Target, the cell filamentation protein Fic: MNMKGEIILYQTENGQTKIEVVLDNETVWLNQSQMVELFQTSKQNVSLHIRNVFKEGELVEGSVVKEYLTTAKDGKNYKTKYYNLDVIISIGYRVKSHRGTQFRIWATQQLCKAK

Starting binder, a 66-residue minibinder: EDLEKLSKEEFVKEIQRIFFEKIGKPMSRSLAEAYYRVFFGMKKPKMREEFAEELYNGLFGPLLNQ

Here is the predicted structure of the unmutated complex.
């Protein structure tokens, strides 16, 4: 009920990665675990790059992070930090992942349709 | 070519032009504005140059072909 945007499924071409993406405020949102899956990297690597993006002043955390309620399999709601396109672009560049490029192509297609 | 000197609106139009040229589909304004914020948030000129080079080479396109 507290979900304000749509949840849409992103799937890589090889089918190994499936991510439920939140489409909200004309942007897309992923949590840290989803970025780990998307970029096929470690949680520590994603966490490091997120910290560096904010430490270097590239992005301001308050403008690119928000909490969403997600319903787990147990039926309980959890508040989880989600990161918008700005962070996703920056992390994708830092990990030099072409998977991030494919996601951004898919994301822009969804955002064009939503308008 | 020199993305660093563009205004926000010029940057948005230019990135959308490159995306359409390389991908064949329109880029949403939201994604273009995200690229603008990320690019101008980069503090090191060398990093911005490398980012721009990737964009002009279409590194948001079919490089992930199976």
């Amino acid at each position: 009920m507290n979900m304000k945007g749509e949840i849409i499924l992103y799937q890589t071409e090889n089918g190994q990665t499936k991510i439920e993406v939140v489409l909200d405020n004309e942007t897309v949102w992923l949590n840290q675990s989803q970025m780990v899956e998307l970029f096929q990297t470690s949680k520590q690597n994603v966490s490091l790059h997120i910290r560096n993006v904010f430490k270097e002043g590239e992005l301001v955390e308050g403008s690119v992070v928000k909490e969403y309620l997600t319903t787990a399999k147990d039926g309980k709601n959890y508040k989880t930090k989600y990161y918008n396109l700005d962070v996703i672009i920056s992390i994708g560049y830092r990990v030099k992942s072409h998977r991030g490029t494919q996601f951004r192509i898919w994301a822009t297609q969804q955002l064009c349709k939503a308008k | 070519e020199d993305l660093e000197k563009l205004s926000k609106e010029e940057f948005v139009k230019e990135i959308q032009r490159i995306f359409f040229e390389k991908i064949g589909k329109p880029m949403s304004r939201s994604l273009a504005e995200a690229y603008y914020r990320v690019f101008f948030g980069m503090k090191k000129p060398k990093m911005r140059e490398e980012f721009a080079e990737e964009l002009y080479n279409g590194l948001f396109g079919p490089l992930l072909n199976q």

The site was a largely helical face of the target, combining nonpolar side chains (Leu85, Ile89, Tyr93, Ile105) with polar and charged ones (Asp86, Arg104, Thr108). The starting binder met it with Phe19 and Ile23 from helix 1, Leu31, Tyr35, Arg37 and Val38 from helix 2, Met47, Phe51 and Glu54 from helix 3, and several loop residues. All structures and binding outcomes here were computed, not measured. Substitutions refer to the binder, and each design was compared with the working design, the best up to that point.

Pro26→Lys was predicted to be detrimental to binding relative to the starting design. This loop proline had grazed target Thr108 and Cys112, whereas lysine grazed only Cys112. Binder Ser28 lost its backbone hydrogen bond to Thr108, and Ile23 and Lys43 lost packing contacts. Removing the rigid ring may have loosened the loop in this setting.

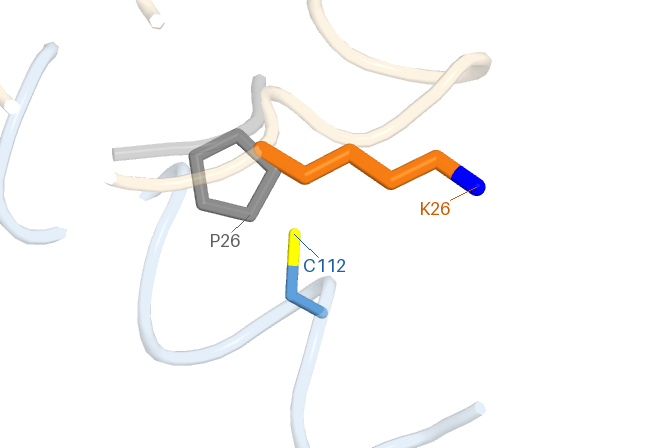
Pro26→Lys near target Cys112, with the old side chain gray, the new one orange and target residues blue. Only one of the repeated predictions is pictured each time, with dashes for its possible hydrogen bonds; the text goes by what most predictions agree on, which may be fewer bonds.

With Lys25→Asp + Met27→Lys + Glu54→Val, predicted affinity fell sharply, and the binder could not be placed reliably. In the loop, Lys25 had rested against target Gln109 and Met27 had brushed Thr108 and Cys112, while Glu54 in helix 3 had lain against Tyr93. The charge reversal, the added charge and the β-branched residue in a helix were all possible causes.

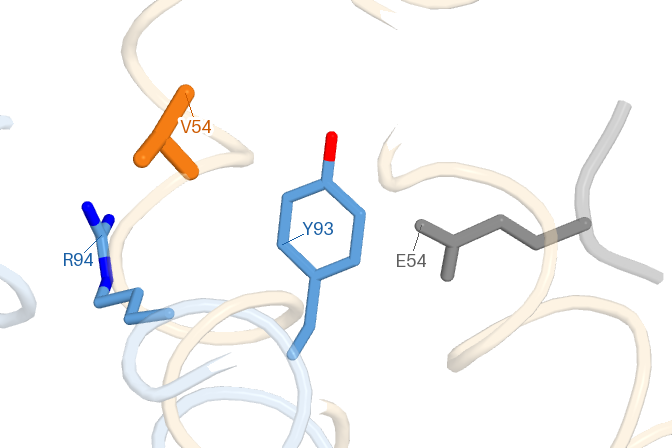
Glu54→Val, overlaid on the earlier pose, with target Tyr93 and Arg94.

When Gly41→Ser was introduced, modelled binding weakened. Gly41, in helix 2, had lightly touched target Gly57 and Glu58. Serine packed against Glu58, but binder Lys25, Ala34 and Lys43 lost their contacts with Gln109, Asp86 and Gly57, respectively. Even a small side chain may have crowded this target loop.

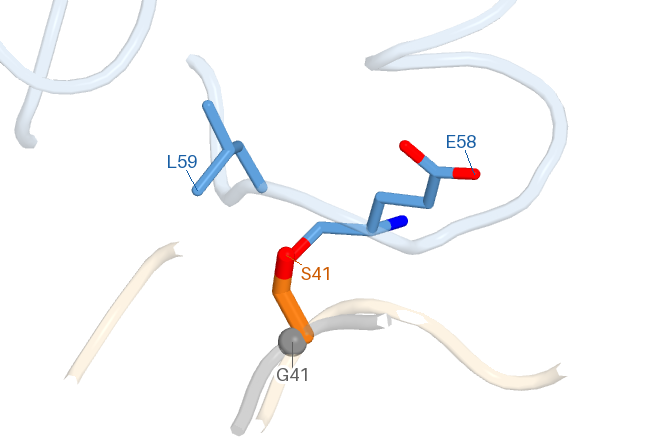
Gly41→Ser with target Glu58 and Leu59.

Ser28→Pro was likely detrimental to predicted binding. The loop serine had hydrogen-bonded to target Thr108 through both backbone and side chain, whereas proline, which has neither an amide hydrogen nor a hydroxyl, lay against Leu111 and Cys112. Binder Phe19 traded Ile105 for Cys112, and Ile23 and Lys25 lost contacts. The new packing apparently did not repay these losses.

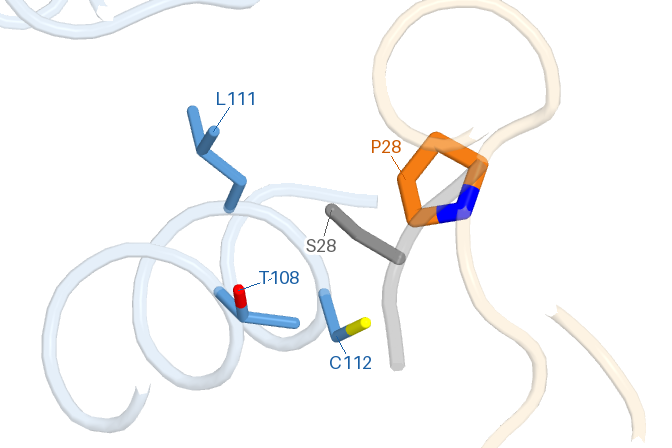
Ser28→Pro with target Thr108, Leu111 and Cys112.

Leu59→Asp lowered the computed affinity. The loop leucine had brushed target Thr101 and Arg104, while aspartate made no lasting contact. Binder Met27, Glu54 and Phe60 gained interactions, but Phe19 lost its packing against Thr108, Ser28 its backbone bond to that residue, and Lys25 its contact with Gln109. The cost may have come from this wider rearrangement.

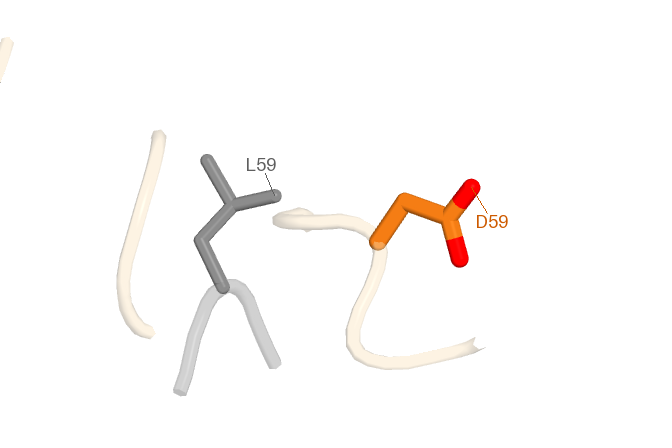
Leu59→Asp, with the old binder overlaid on the new pose and no target residue close enough to draw.

Once Val38→His + Phe51→Lys was introduced, predicted binding became far weaker, with no dependable model of the complex. Val38 in helix 2 had nestled against target Asp86, Ile89 and Ser90, and Phe51 in helix 3 against Ile89 and Tyr93. Polar replacements probably suited the hydrophobic patch around Ile89 poorly, although neither was tested alone.

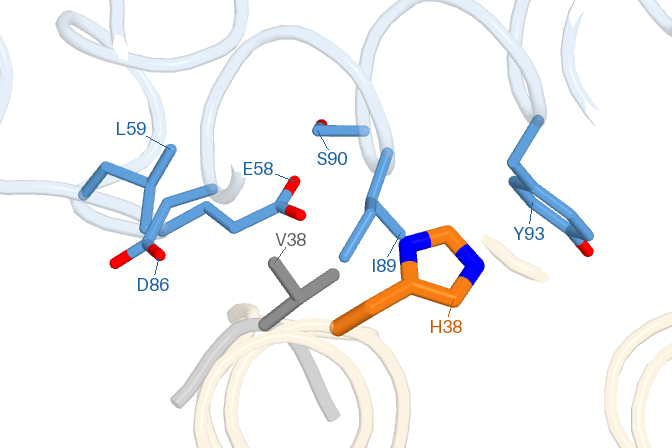
Val38→His, overlaid on the earlier pose, with target Asp86, Ile89, Ser90 and Tyr93 among the residues drawn.

Pro26→Trp + Lys43→Asn was predicted to be highly detrimental, leaving the binder's position uncertain. One loop exchanged its proline near target Thr108 and Cys112 for a bulky ring, while another lost the long, positive side chain that had lain against Gly57, between Glu56 and Glu58. Either could have been responsible.

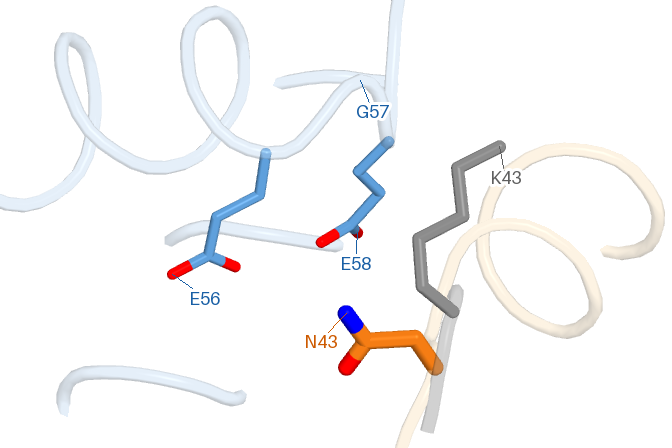
Lys43→Asn with target Glu56, Gly57 and Glu58.

Through Phe39→Leu + Leu59→Asn + Pro62→Ile, predicted affinity rose, and this became the working design. Position 39 in helix 2 had no persistent target contact before or after. In the final loop, Asn59 gave up leucine's light contact with target Thr101 and Arg104, and Ile62 picked it up. Binder Met42 gained packing against Glu58 and Lys44 a salt bridge with Glu56, although Lys25, Ser28 and Ser30 lost interactions. Closer engagement of the acidic loop may have helped, but no single substitution could be credited.

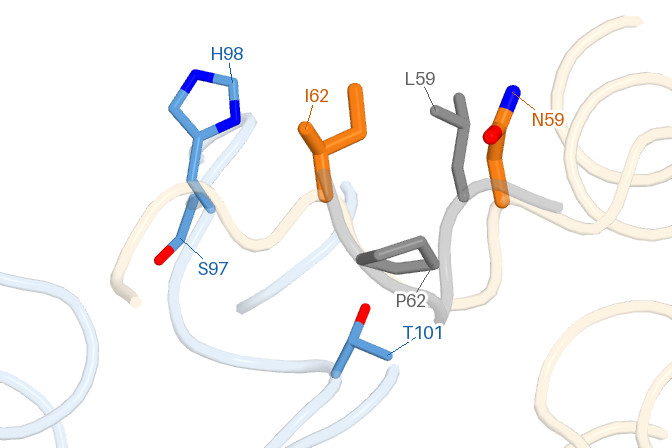
Pro62→Ile and Leu59→Asn, with the old binder overlaid on the new pose, near target Ser97, His98 and Thr101.

When Ser30→Ala + Glu54→Asp was introduced, modelled binding weakened greatly and the binder moved on the target. Ser30 in helix 2 had grazed target Glu26, and alanine grazed Glu26 and Leu111 but had no hydroxyl to offer. Position 54 stayed in slight contact with Tyr93. These small differences did not explain the size of the loss.

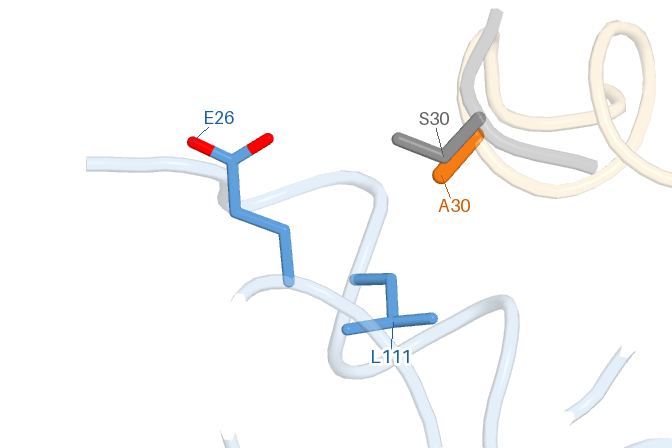
Ser30→Ala with target Glu26 and Leu111.

Ala34→Arg + Val38→Asp + Ile62→Met was computed to be strongly detrimental, and no credible bound arrangement emerged. Ala34 in helix 2 had sat against target Leu85, where arginine may have been too large. Asp38 brought negative charge to valine's place beside Asp86 and Ile89, and Met62 replaced a residue only lightly engaged. Both designs with a polar residue at position 38 had thus fared badly, though each carried other changes.

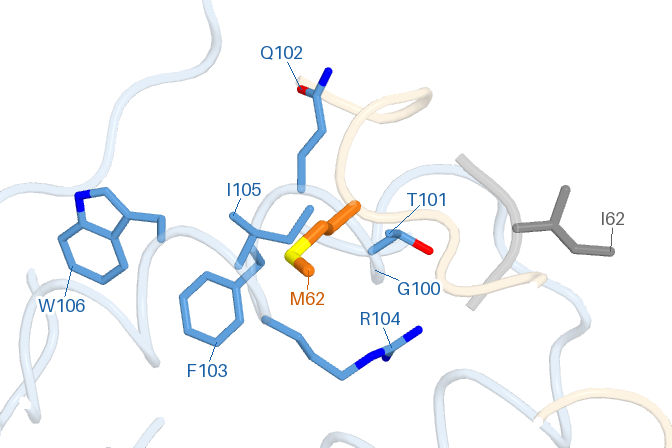
Ile62→Met, overlaid on the earlier pose, with target Thr101, Arg104, Ile105 and neighboring residues.

With Glu1→Met + Pro26→Lys, predicted affinity held about steady, and the working design was retained. The N-terminal residue made no regular target contact in either form. Pro26 was by then also disengaged, while lysine brushed target Thr108 and Cys112. Binder Lys25 gained packing against Ile105 and Gln109, and Ser28 regained its backbone bond to Thr108. The earlier penalty for Lys26 therefore seemed to depend on the surrounding sequence.

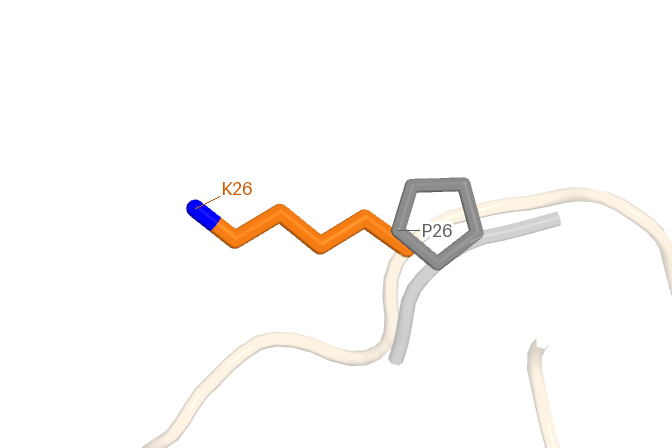
Pro26→Lys, with no target residue close enough to draw.

If Leu63→Pro was introduced, binding was expected to weaken greatly. The leucine, in the final loop, had leaned against target His98 and Thr101, whereas proline kept no stable contact. Lost packing and a more constrained backbone could both have contributed.

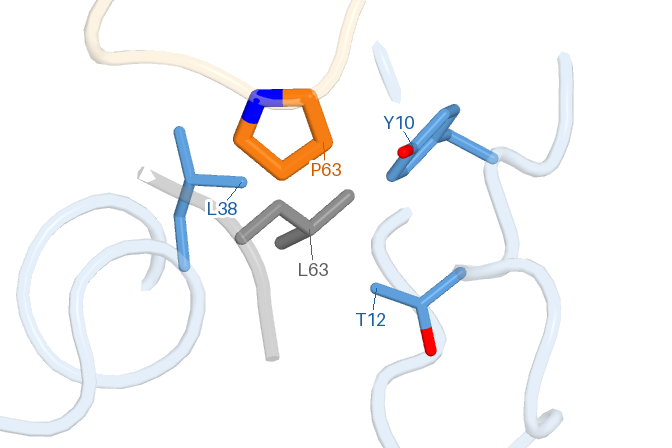
Leu63→Pro, with the old binder overlaid on the new pose, and target Tyr10, Thr12 and Leu38.

Glu1→Met + Glu54→Asp was predicted to be beneficial, and both substitutions were carried forward. Met1 stayed clear of the target, while the shorter Asp54 turned a glancing contact with target Tyr93 into a hydrogen bond. The binder settled differently, gaining hydrogen bonds from Ser30 to Glu26, Tyr35 to Thr108 and the Lys43 backbone to Glu58, while Tyr35, Val38 and Met42 shed some packing. Asp54 was the more plausible contributor, but was not isolated. Its presence here also cast suspicion on Ser30→Ala in the earlier pairing.

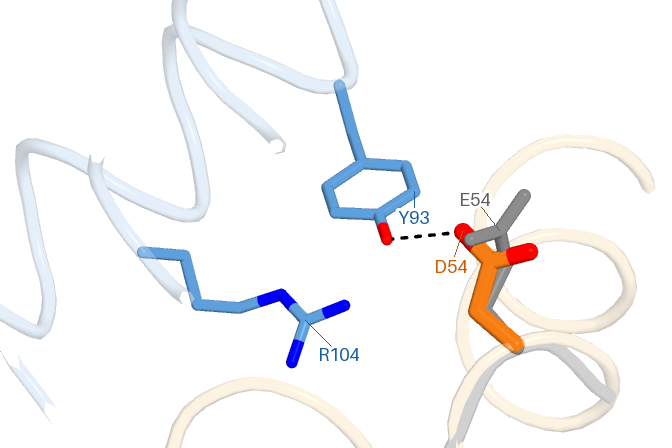
Glu54→Asp, with the old binder overlaid on the new pose, and target Tyr93 and Arg104.

Tyr56→Lys raised the computed affinity and entered the working design. Neither residue at this helix 3 position made sustained contact with the target, so the contacts did not explain the gain. Lysine's preference for helices, or the added positive charge, may have acted indirectly.

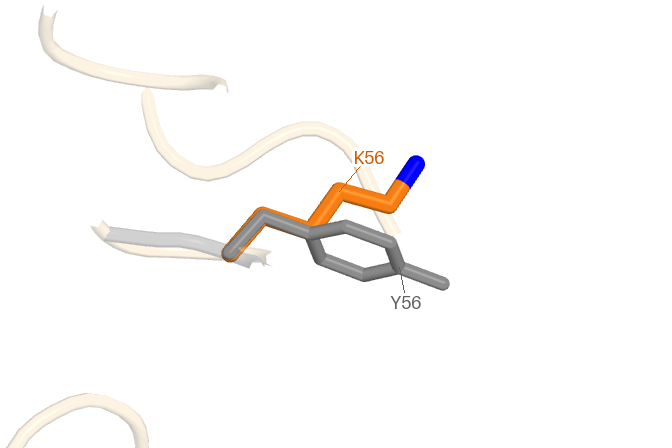
Tyr56→Lys, with no target residue close enough to draw.

When Arg37→His was introduced, predicted binding became much weaker. The helix 2 arginine had formed a salt bridge with target Asp86. Histidine, shorter and mostly uncharged, still touched and hydrogen-bonded to Asp86, but the binder was displaced. Its Leu31 and Ala34 gained contact with Leu85, while Phe19 left Cys112, Leu31 left Leu111, and Ser30 switched to the backbone of Glu26. Arginine's charge and reach probably helped to align helix 2.

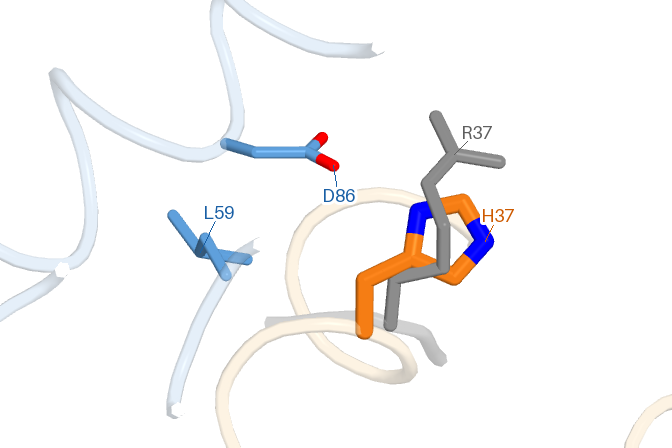
Arg37→His with target Leu59 and Asp86.

Leu55→Ala was strongly detrimental to modelled binding. This helix 3 leucine had only grazed target Arg104, and alanine lost that contact. The binder again moved, with Phe19 leaving Cys112 and Leu31 leaving Leu111, despite new bonds from Ser28 to Thr108. So large an effect from so slight a contact suggested that Leu55 supported the binder's own fold.

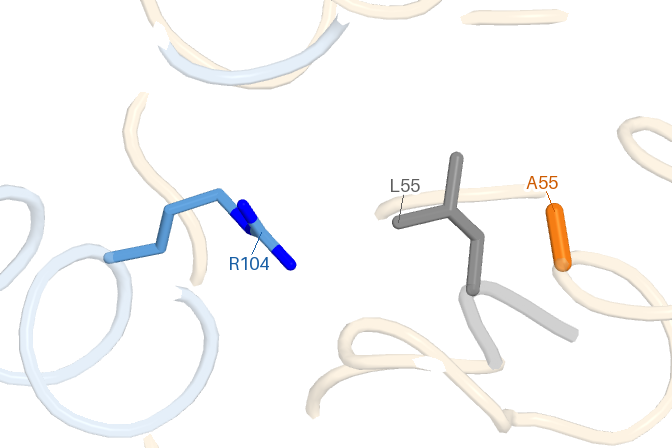
Leu55→Ala with target Arg104.

Through Phe60→Leu, predicted affinity fell steeply. The loop phenylalanine had made a backbone hydrogen bond to target Gln109, whereas leucine merely brushed Arg104. Binder Tyr35 gained packing against Ile89 but lost its hydrogen bond to Arg104. Because leucine has the same backbone groups, the aromatic ring probably served to position the loop and nearby side chains.

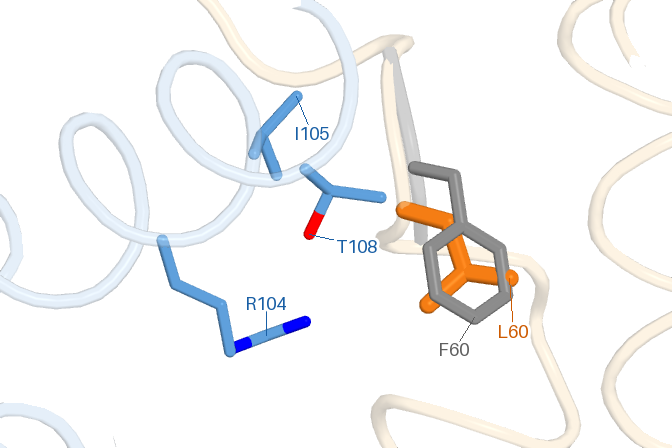
Phe60→Leu with target Arg104, Ile105 and Thr108.

The best design overall carried Glu1→Met + Phe39→Leu + Glu54→Asp + Tyr56→Lys + Leu59→Asn + Pro62→Ile. It was predicted to bind far better than the starting binder, with a confidently modelled interface.

Final binder: MDLEKLSKEEFVKEIQRIFFEKIGKPMSRSLAEAYYRVLFGMKKPKMREEFAEDLKNGNFGILLNQ

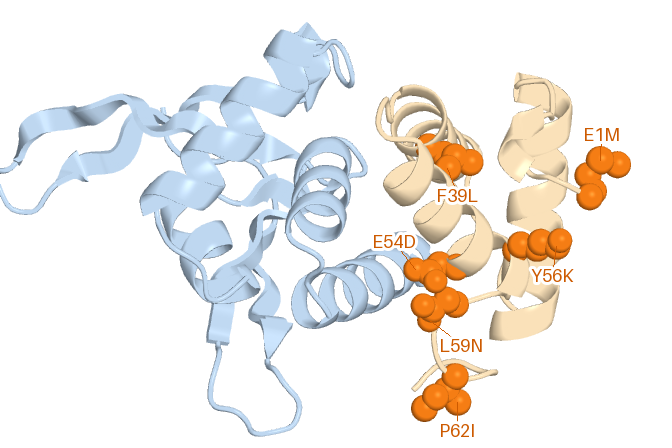
The final complex, with the target pale blue, the binder pale orange and side chains that differ from the start as orange spheres.

The predictions favored a hydrophobic center, with binder Val38 and Phe51 covering target Ile89, and Met42, Met47 and Phe51 surrounding Tyr93. A second nonpolar group, binder Phe19, Met27 and Leu31, covered target Thr108, Leu111 and Cys112, and Tyr35 linked the regions by hydrogen-bonding to Arg104 and Thr108. Around these, the models favored complementary charges: binder Arg37 with target Asp86, Lys44 with Glu56 (despite the nearby positive Arg94), and Glu50 with Lys96. Short polar side chains suited binder positions 30 and 54, facing Glu26 and Tyr93, while the backbones of Lys43, Asn59 and Phe60 bonded to target Glu58, Arg104 and Gln109.

The predictions also favored keeping Gly41 small and Leu55, Phe60 and Leu63 large and hydrophobic, even where direct contact was modest. They weighed against histidine at 37, proline at 28 or 63, aspartate at 59 and, less certainly because the changes came in combination, alanine at 30 and polar or charged residues at 34, 38 and 51.